User: The site I want to cover is mostly greasy, with exposed strand backbone along it and an acidic side chain to one side. A binder has to bury the hydrophobic part without leaving the polar groups unpaired. The target is the NADP-binding domain-containing 6-phosphogluconate dehydrogenase protein from Halomonas aquamarina, and the starting binder is a nanobody. Both are numbered sequentially along the chains shown.

Target: MKQERIGFIGLGLMGKEMARHILRCGYPLTVLAHRNRSPLEAPCQEGATEVSTPAEMAKNSDIVFICVQTSEQVSEIVSGTESLMDGINT

Starting nanobody: QVQLVESGGGSAQPGGSLRLSCAVSGSTSSILYLGWFRQAPGKQRELVARIFSKDDSTNYADSVKGRFTISRDNGWNTVYLQSNSLKPEDSAVYYCNVNTFNSEFNVLRWYWGQGTQVTVSS

Structure prediction before any mutation:
């Protein structure tokens, strides 16, 4: 049975634990590159795929979770530059 | 959950018309857009047309502008693609697509139908 592909944006304290749980459940997981590399290490060692932009994530995901601090950040991720909406256009 | 079932595909001659339909069932309250994508053999899936729930604004691929028209019913239970002046280059599997955003949990989700084949012969 093919599982849904999951993208996850926001690897703070809560986001890291959610991402690990998703991997442990066996879902294919894509995470977003960040200048702070520390939160990416464990997910990527456990099999997550790293992408550079939300648009790139959208091309490879059926569901995207967004766990960030502000609604302005959510709006930028969804409809800003190289956003989730842009990824579906191509 | 949302389920999508396409219909109306088939064969046409150049210059002909087909009307594609997509039945949308399940929970539809968070729809951002409904639309149609297509994929020809050996090519990437590409947008054909979509209609946004916010304001009924539309996007069309340049290759179909003036020939194809997207529409929907009032309840968002069906989306249509009226495909006129068909060309052999329009041959592809056509997919219905729905995008939802749940702002309570910040979850974006894309749903896809199984596809319906459109074949335009020369």
């Amino acid at each position: 049975m093919k599982q849904e592909r999951i993208g996850f944006i926001g690897l703070g304290l809560m986001g890291k634990e959610m991402a690990r749980h998703i991997l442990r459940c066996g879902y294919p997981l894509t995470v977003l590159a960040h200048r702070n590399r520390s939160p990416l290490e464990a997910p990527c060692q456990e099999g997550a795929t790293e992408v550079s932009t939300p648009a790139e994530m959208a091309k490879n995901s059926d569901i995207v979770f967004i766990c960030v601090q502000t609604s302005e950040q959510v709006s930028e991720i969804v409809s800003g530059t190289e956003s989730l909406m842009d990824g579906i256009n191509t | 959950q949302v389920q999508l079932v396409e219909s109306g595909g088939g064969s046409a001659q150049p210059g002909g018309s087909l009307r594609l339909s997509c039945a949308v069932s399940g929970s539809t309250s968070s729809i951002l857009y409904l639309g149609w994508f297509r994929q020809a053999p050996g090519k990437q899936r590409e947008l054909v047309a979509r209609i946004f729930s916010k304001d009924d604004s539309t996007n069309y691929a340049d290759s179909v502008k003036g020939r194809f028209t997207i529409s929907r019913d009032n309840g968002w239970n069906t989306v249509y693609l009226q495909s006129n002046s068909l060309k052999p280059e329009d041959s592809a599997v056509y997919y219905c697509n729905v995008n939802t955003f749940n702002s309570e949990f910040n979850v974006l989700r894309w749903y896809w139908g199984q596809g319906t084949q459109v074949t335009v012969s020369s």

How does the starting design meet that problem?

Advisor: Mostly through CDR3. Binder residues N106, L108 and W110 form backbone-to-backbone hydrogen bonds with the target's I66, V64 and D62. Their side chains, with V107, cover hydrophobic residues including I66, F65, V78 and L84, while R109 forms a salt bridge with the target's E4. Around the edge, Y33 in CDR1 and F52 in CDR2 touch M85, F37 in the framework meets I88, and R50 in CDR2 hydrogen-bonds to N89. The structures and the changes in affinity we discuss are all computed, from how a structure prediction model rates the interface, and none is measured.

User: Start with N106 in CDR3. What does N106->L do?

Advisor: Predicted affinity decreases, so the baseline stays as it is. N106 pairs with the target's I66 through its backbone and also rests its side chain against it. With leucine, the model no longer places this residue confidently, so there are no new contacts to interpret. Leucine does lose the polar amide, which may matter here.

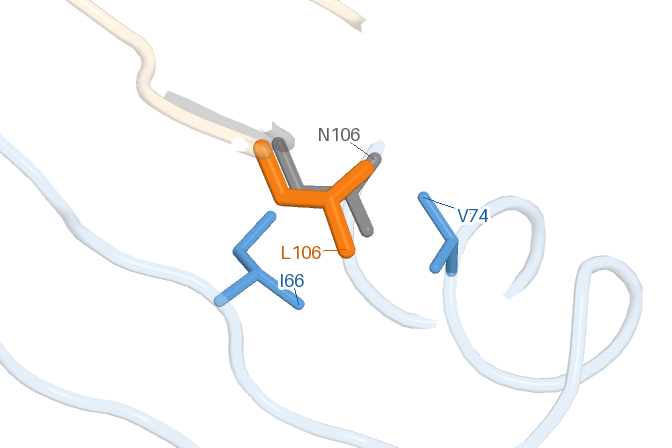
Close-up of N106->L, with the old side chain in gray, the new one in orange and the target's I66 and V74 in blue. These views use one predicted model apiece and draw its polar contacts as dashes; the text goes by what most predictions agree on, which may be fewer bonds.

User: And N106->D, which keeps the side chain polar and about the same size?

Advisor: This variant also has a decrease in predicted affinity, and the baseline is unchanged. D106 keeps both the backbone pairing and the side-chain contact with the target's I66. The listed contacts therefore don't explain the loss. Aspartate does bring a negative charge to a largely hydrophobic patch, which is a possible reason.

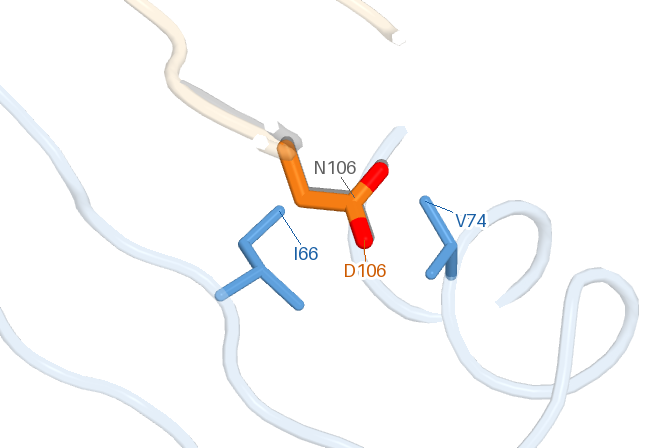
Close-up of N106->D beside the target's I66 and V74.

User: Now CDR2, with two substitutions together: R50->G and F52->L.

Advisor: Predicted affinity decreases sharply, and the baseline stays. Before the change, R50 hydrogen-bonds to the target's N89 and F52 lies against M85. Neither replacement is placed confidently. Glycine has no side chain to reach N89, which probably contributes, but the pair was changed together, so the loss can't be divided between them.

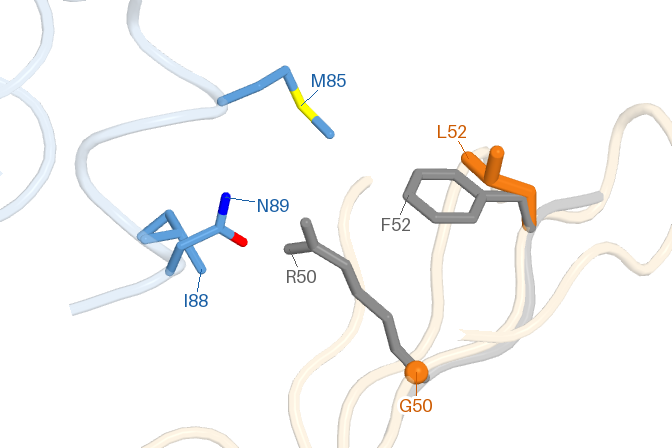
Close-up of R50->G and F52->L, laid onto the earlier design's pose, with the target's M85, I88 and N89.

User: What about larger hydrophobic side chains in CDR3, V107->M with L108->F?

Advisor: Predicted affinity decreases, and the baseline is kept. On paper the contacts look fuller: M107 touches the target's I63 as well as F65, and F108 keeps its backbone pairing with V64 and its contacts with V78 and L84. The side chain of N106 even gains a hydrogen bond to the backbone of I66. Added bulk may carry a cost that this contact list doesn't show, and the two substitutions can't be separated.

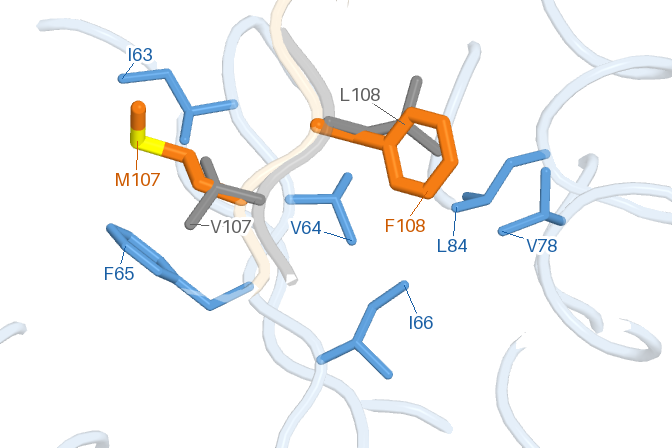
Close-up of V107->M and L108->F near the target's I63, V64, F65, I66, V78 and L84.

User: Then L108->I alone, which keeps the size but moves the branch?

Advisor: Predicted affinity decreases again, leaving the baseline in place. L108 pairs with the target's V64 through its backbone and covers V78 and L84. I108 has no confident placement. Size and greasiness barely change, so the different branching is the likelier factor.

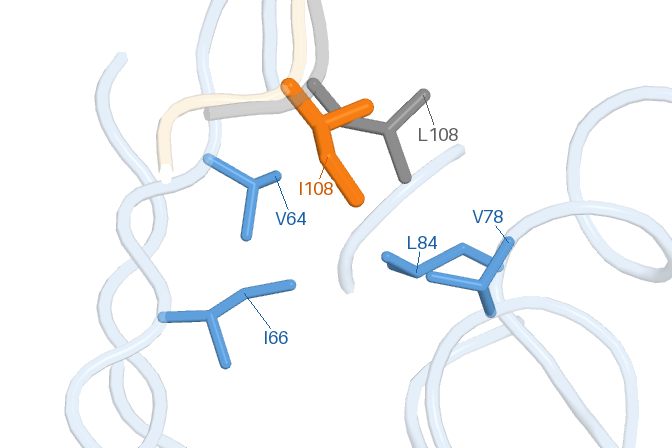
Close-up of L108->I with the target's V64, I66, V78 and L84.

User: Next, L32->I in CDR1 together with N99->S in CDR3.

Advisor: Predicted affinity increases, and this variant becomes the baseline. L32 and N99 each make only slight contact with the target's M85. Afterwards I32 grazes V78 instead, while S99 sits properly against M85. Elsewhere, R50 now touches M85, V107 reaches I63, and the side chain of W110 hydrogen-bonds to the backbone of S61, though F52 loses most of its contact with M85. The smaller serine may let the loop settle closer, but the two substitutions share the credit.

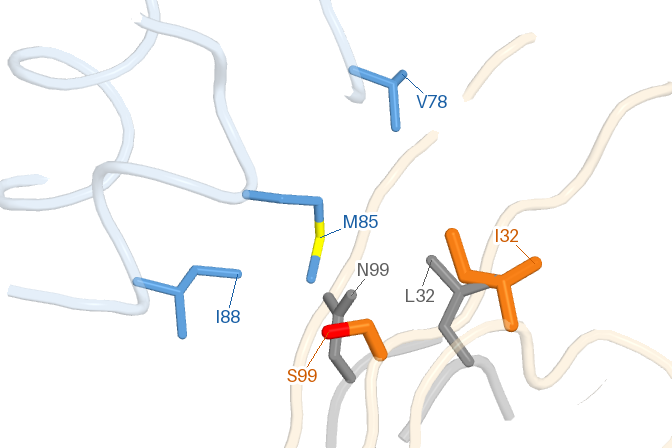
Close-up of L32->I and N99->S around the target's V78, M85 and I88.

User: With I32 and S99 in place, how does L108->A do?

Advisor: Predicted affinity is essentially unchanged, so the baseline is not replaced. L108 now touches the target's L84 and M85, and alanine gives up both contacts but keeps the backbone pairing with V64. Small contacts appear elsewhere, such as I32 on M85 and N106 on V74, while R50 and S99 lose M85 and W110 loses its bond to S61. The retained backbone pairing may be what cushions the change.

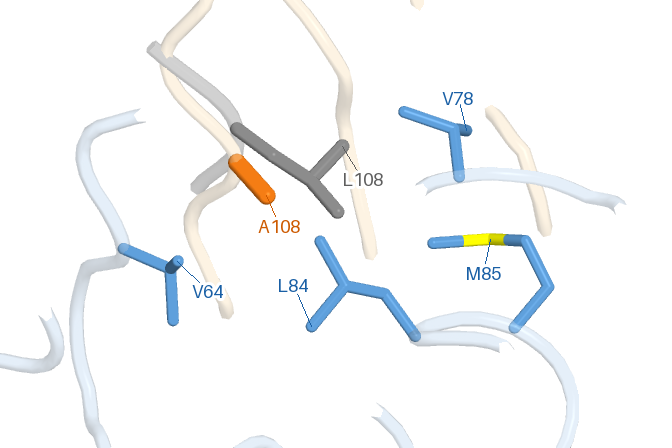
Close-up of L108->A facing the target's V64, V78, L84 and M85.

User: Two more CDR3 positions: N97->D and R109->W.

Advisor: Predicted affinity falls a long way, and the baseline holds. N97 only grazes the target's I88, whereas R109 forms the salt bridge with E4 and lies along I63. Neither new residue is placed confidently. Tryptophan carries no charge to pair with E4, which is a plausible part of the loss, though N97->D came with it.

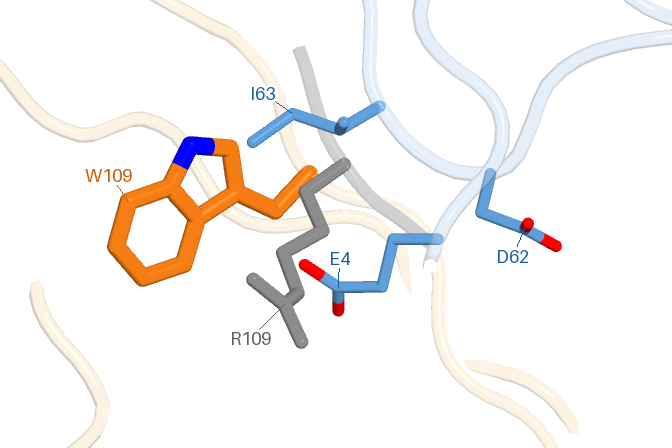
Close-up of R109->W, laid onto the earlier design's pose, with the target's E4, D62 and I63.

User: Back to CDR1. What does Y33->S do?

Advisor: It increases predicted affinity and is carried forward into the baseline. That is surprising from the contacts alone: Y33 lies against the target's M85, and S33 hardly reaches it. Nothing else in the contacts changes to explain the gain. What can be said is that the large aromatic ring isn't needed here in the model.

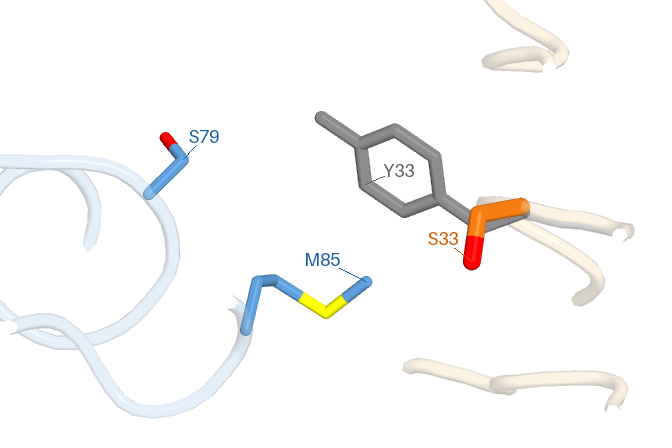
Close-up of Y33->S with the target's S79 and M85.

User: Does N106->D behave differently on this new baseline?

Advisor: Somewhat: predicted affinity stays about level this time, so the baseline isn't replaced. D106 again keeps its backbone pairing and side-chain contact with the target's I66. The side chain of W110 loses its hydrogen bond to the backbone of S61. The contacts don't show why aspartate is better tolerated now.

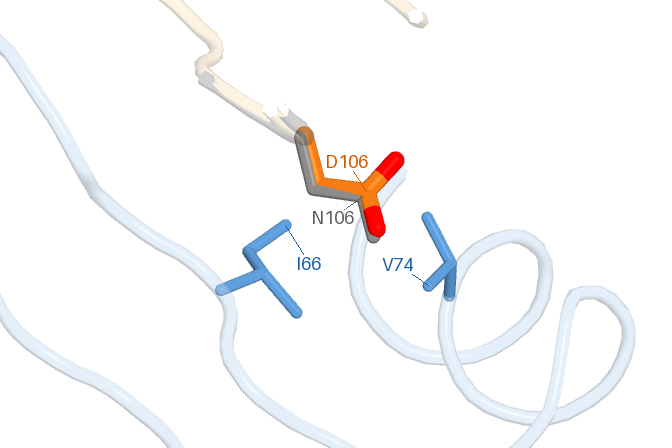
Close-up of N106->D on the newer baseline, with the target's I66 and V74.

User: And L108->A again, this time with F52->Y in CDR2?

Advisor: Predicted affinity decreases, and the baseline remains. A108 keeps the backbone pairing with the target's V64 but loses L84 and M85. Y52 grazes M85 just as F52 did. I32 picks up M85 and W110 picks up L84, but W110 gives up S61. The lost hydrophobic cover at position 108 may contribute, although this variant can't isolate it.

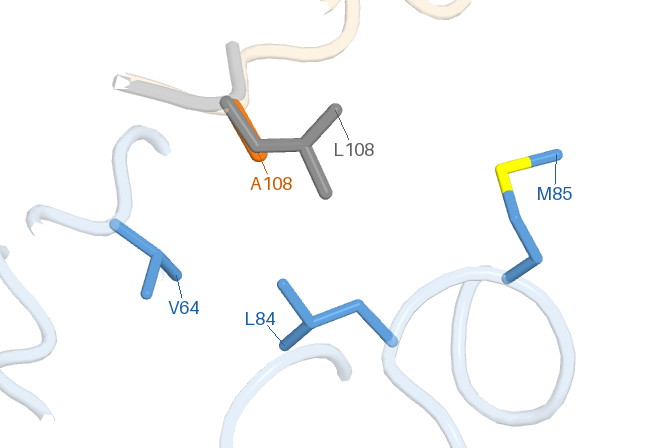
Close-up of L108->A with the target's V64, L84 and M85.

User: What if S99 becomes a larger hydrophobic residue, S99->L?

Advisor: Predicted affinity decreases greatly, so S99 stays in the baseline. Leucine still touches the target's M85, as serine does. Around it, though, R50 swaps its hydrogen bond to the backbone of M85 for one to N89, and F37 and R45 both lose contact with N89. Leucine's size may be disturbing these neighbors.

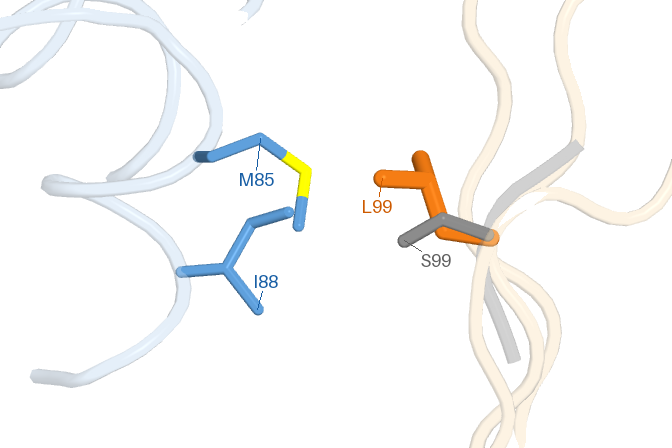
Close-up of S99->L beside the target's M85 and I88.

User: R109->N, on its own?

Advisor: Predicted affinity decreases, and the baseline is unchanged. N109 still touches the target's I63, but the salt bridge with E4 is gone, as expected for a side chain without a charge. The side chain of N106 gains a bond to the backbone of I66, while L108 loses M85 and W110 loses its bond to S61.

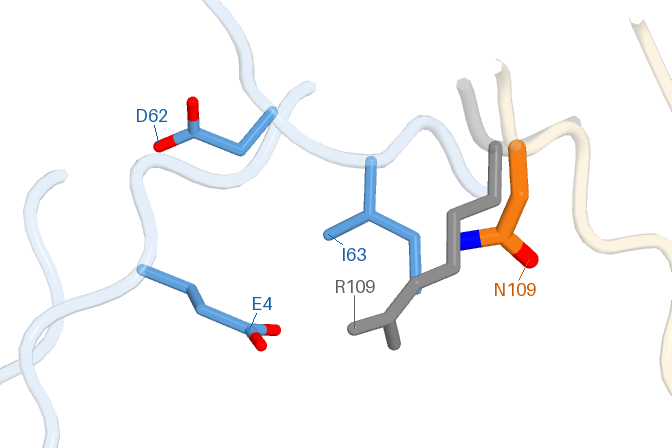
Close-up of R109->N near the target's E4, D62 and I63.

User: S99->L combined with N106->L?

Advisor: This brings another large decrease in predicted affinity, and the baseline stays. L99 reaches the target's I88 as well as M85, and L106 keeps both kinds of contact with I66. But R50 again trades the backbone of M85 for N89, and also loses its side-chain contact with M85, while R45 leaves N89. The same disturbance follows leucine at 99 in both variants, so its bulk is a reasonable suspect.

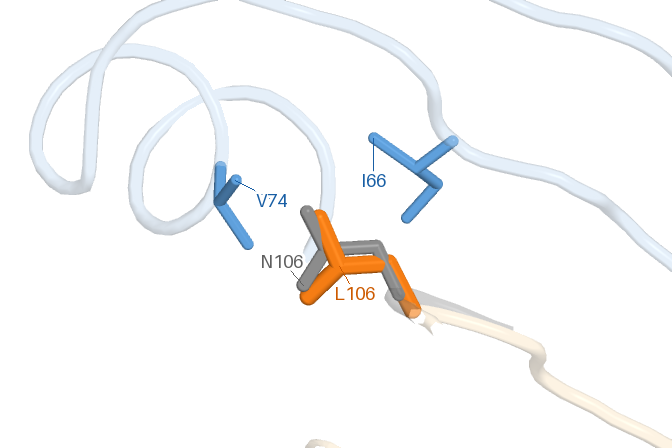
Close-up of N106->L with the target's I66 and V74.

User: N106->L with L108->A, then?

Advisor: Predicted affinity decreases, with no change of baseline. L106 holds on to the target's I66 in both ways, while A108 keeps only its backbone pairing with V64 and drops L84 and M85. I32 gains M85 and W110 gains L84, but R45 loses N89. Less hydrophobic cover from position 108 may play a part, though the two effects are entangled.

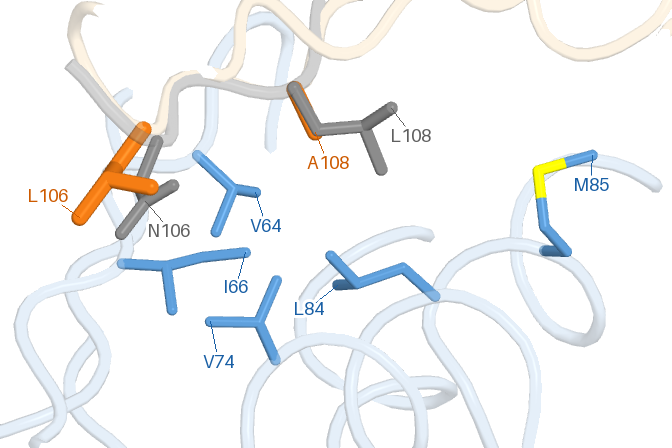
Close-up of N106->L and L108->A with the target's V64, I66, V74, L84 and M85.

User: Now F52->Y with S99->V.

Advisor: Predicted affinity increases, and this variant is the new baseline. V99 touches the target's M85 and I88, where S99 touched only M85, and Y52 still just grazes M85. The side chain of W112 gains a hydrogen bond to the backbone of T90, against the loss of F37 on N89, L108 on M85 and W110's bond to S61. Valine may add greasy cover without leucine's extra size, but F52->Y shares the credit.

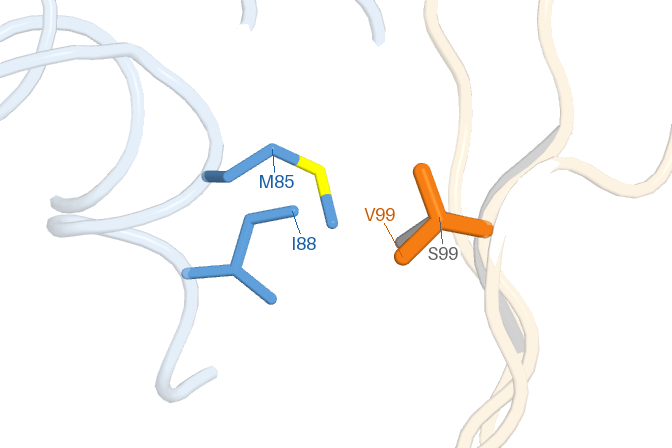
Close-up of S99->V with the target's M85 and I88.

User: And N97->M with W110->V, both in CDR3?

Advisor: Predicted affinity drops steeply, and the baseline stands. W110 spans the target's A58, S61, D62, V64 and I88. V110 has a backbone pairing with D62 but its side chain touches only I88. M97 gains I88, while R50 loses M85, V107 loses I63 and W112 loses I88. Valine is too small to cover what tryptophan covers, which probably explains much of the drop, though N97->M is not isolated.

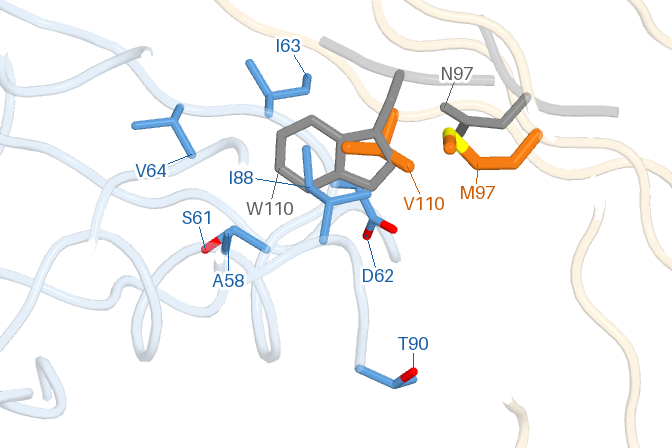
Close-up of N97->M and W110->V with the target's A58, S61, D62, I63, V64, I88 and T90.

User: So which design comes out best, and what does it look like?

Advisor: The best is the baseline with I32, S33, Y52 and V99, whose predicted affinity is far above that of the start.

Final nanobody: QVQLVESGGGSAQPGGSLRLSCAVSGSTSSIISLGWFRQAPGKQRELVARIYSKDDSTNYADSVKGRFTISRDNGWNTVYLQSNSLKPEDSAVYYCNVVTFNSEFNVLRWYWGQGTQVTVSS

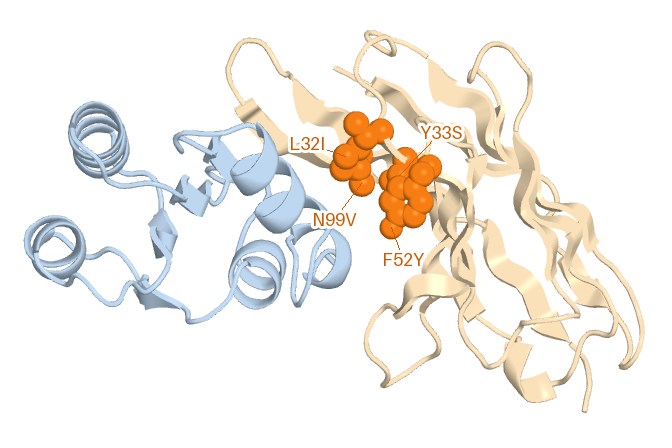
The whole final complex, with the target in pale blue, the binder in pale orange and the side chains that differ from the start as orange spheres.

User: What does this target want from a binder?

Advisor: The predictions favor a CDR3 that pairs with the target's strand backbone at V64 and I66 while its side chains cover the hydrophobic surface. W110 is best kept as a broad aromatic, though its only replacement came with another substitution. Position 109 needs a positive charge for E4: asparagine alone lowers predicted affinity, and tryptophan does no better in its pair.

At 108, leucine is the safest choice. Isoleucine is unfavorable, phenylalanine fares poorly alongside V107->M, and alanine is neutral alone but sits in two losing pairs. At 106, asparagine remains preferred; aspartate ranges from harmful to neutral with the baseline, and leucine never helps.

Near M85 and I88, position 99 favors a modest side chain. Serine and valine both appear in improved variants, each with a partner, whereas leucine is strongly unfavorable. R50 is worth keeping for its polar contacts, although its loss was tested only together with F52->L. Position 33 does not need an aromatic, and serine is predicted to be better there. Above all, avoid judging a substitution by added contacts alone: several variants here keep or gain them and still lose predicted affinity.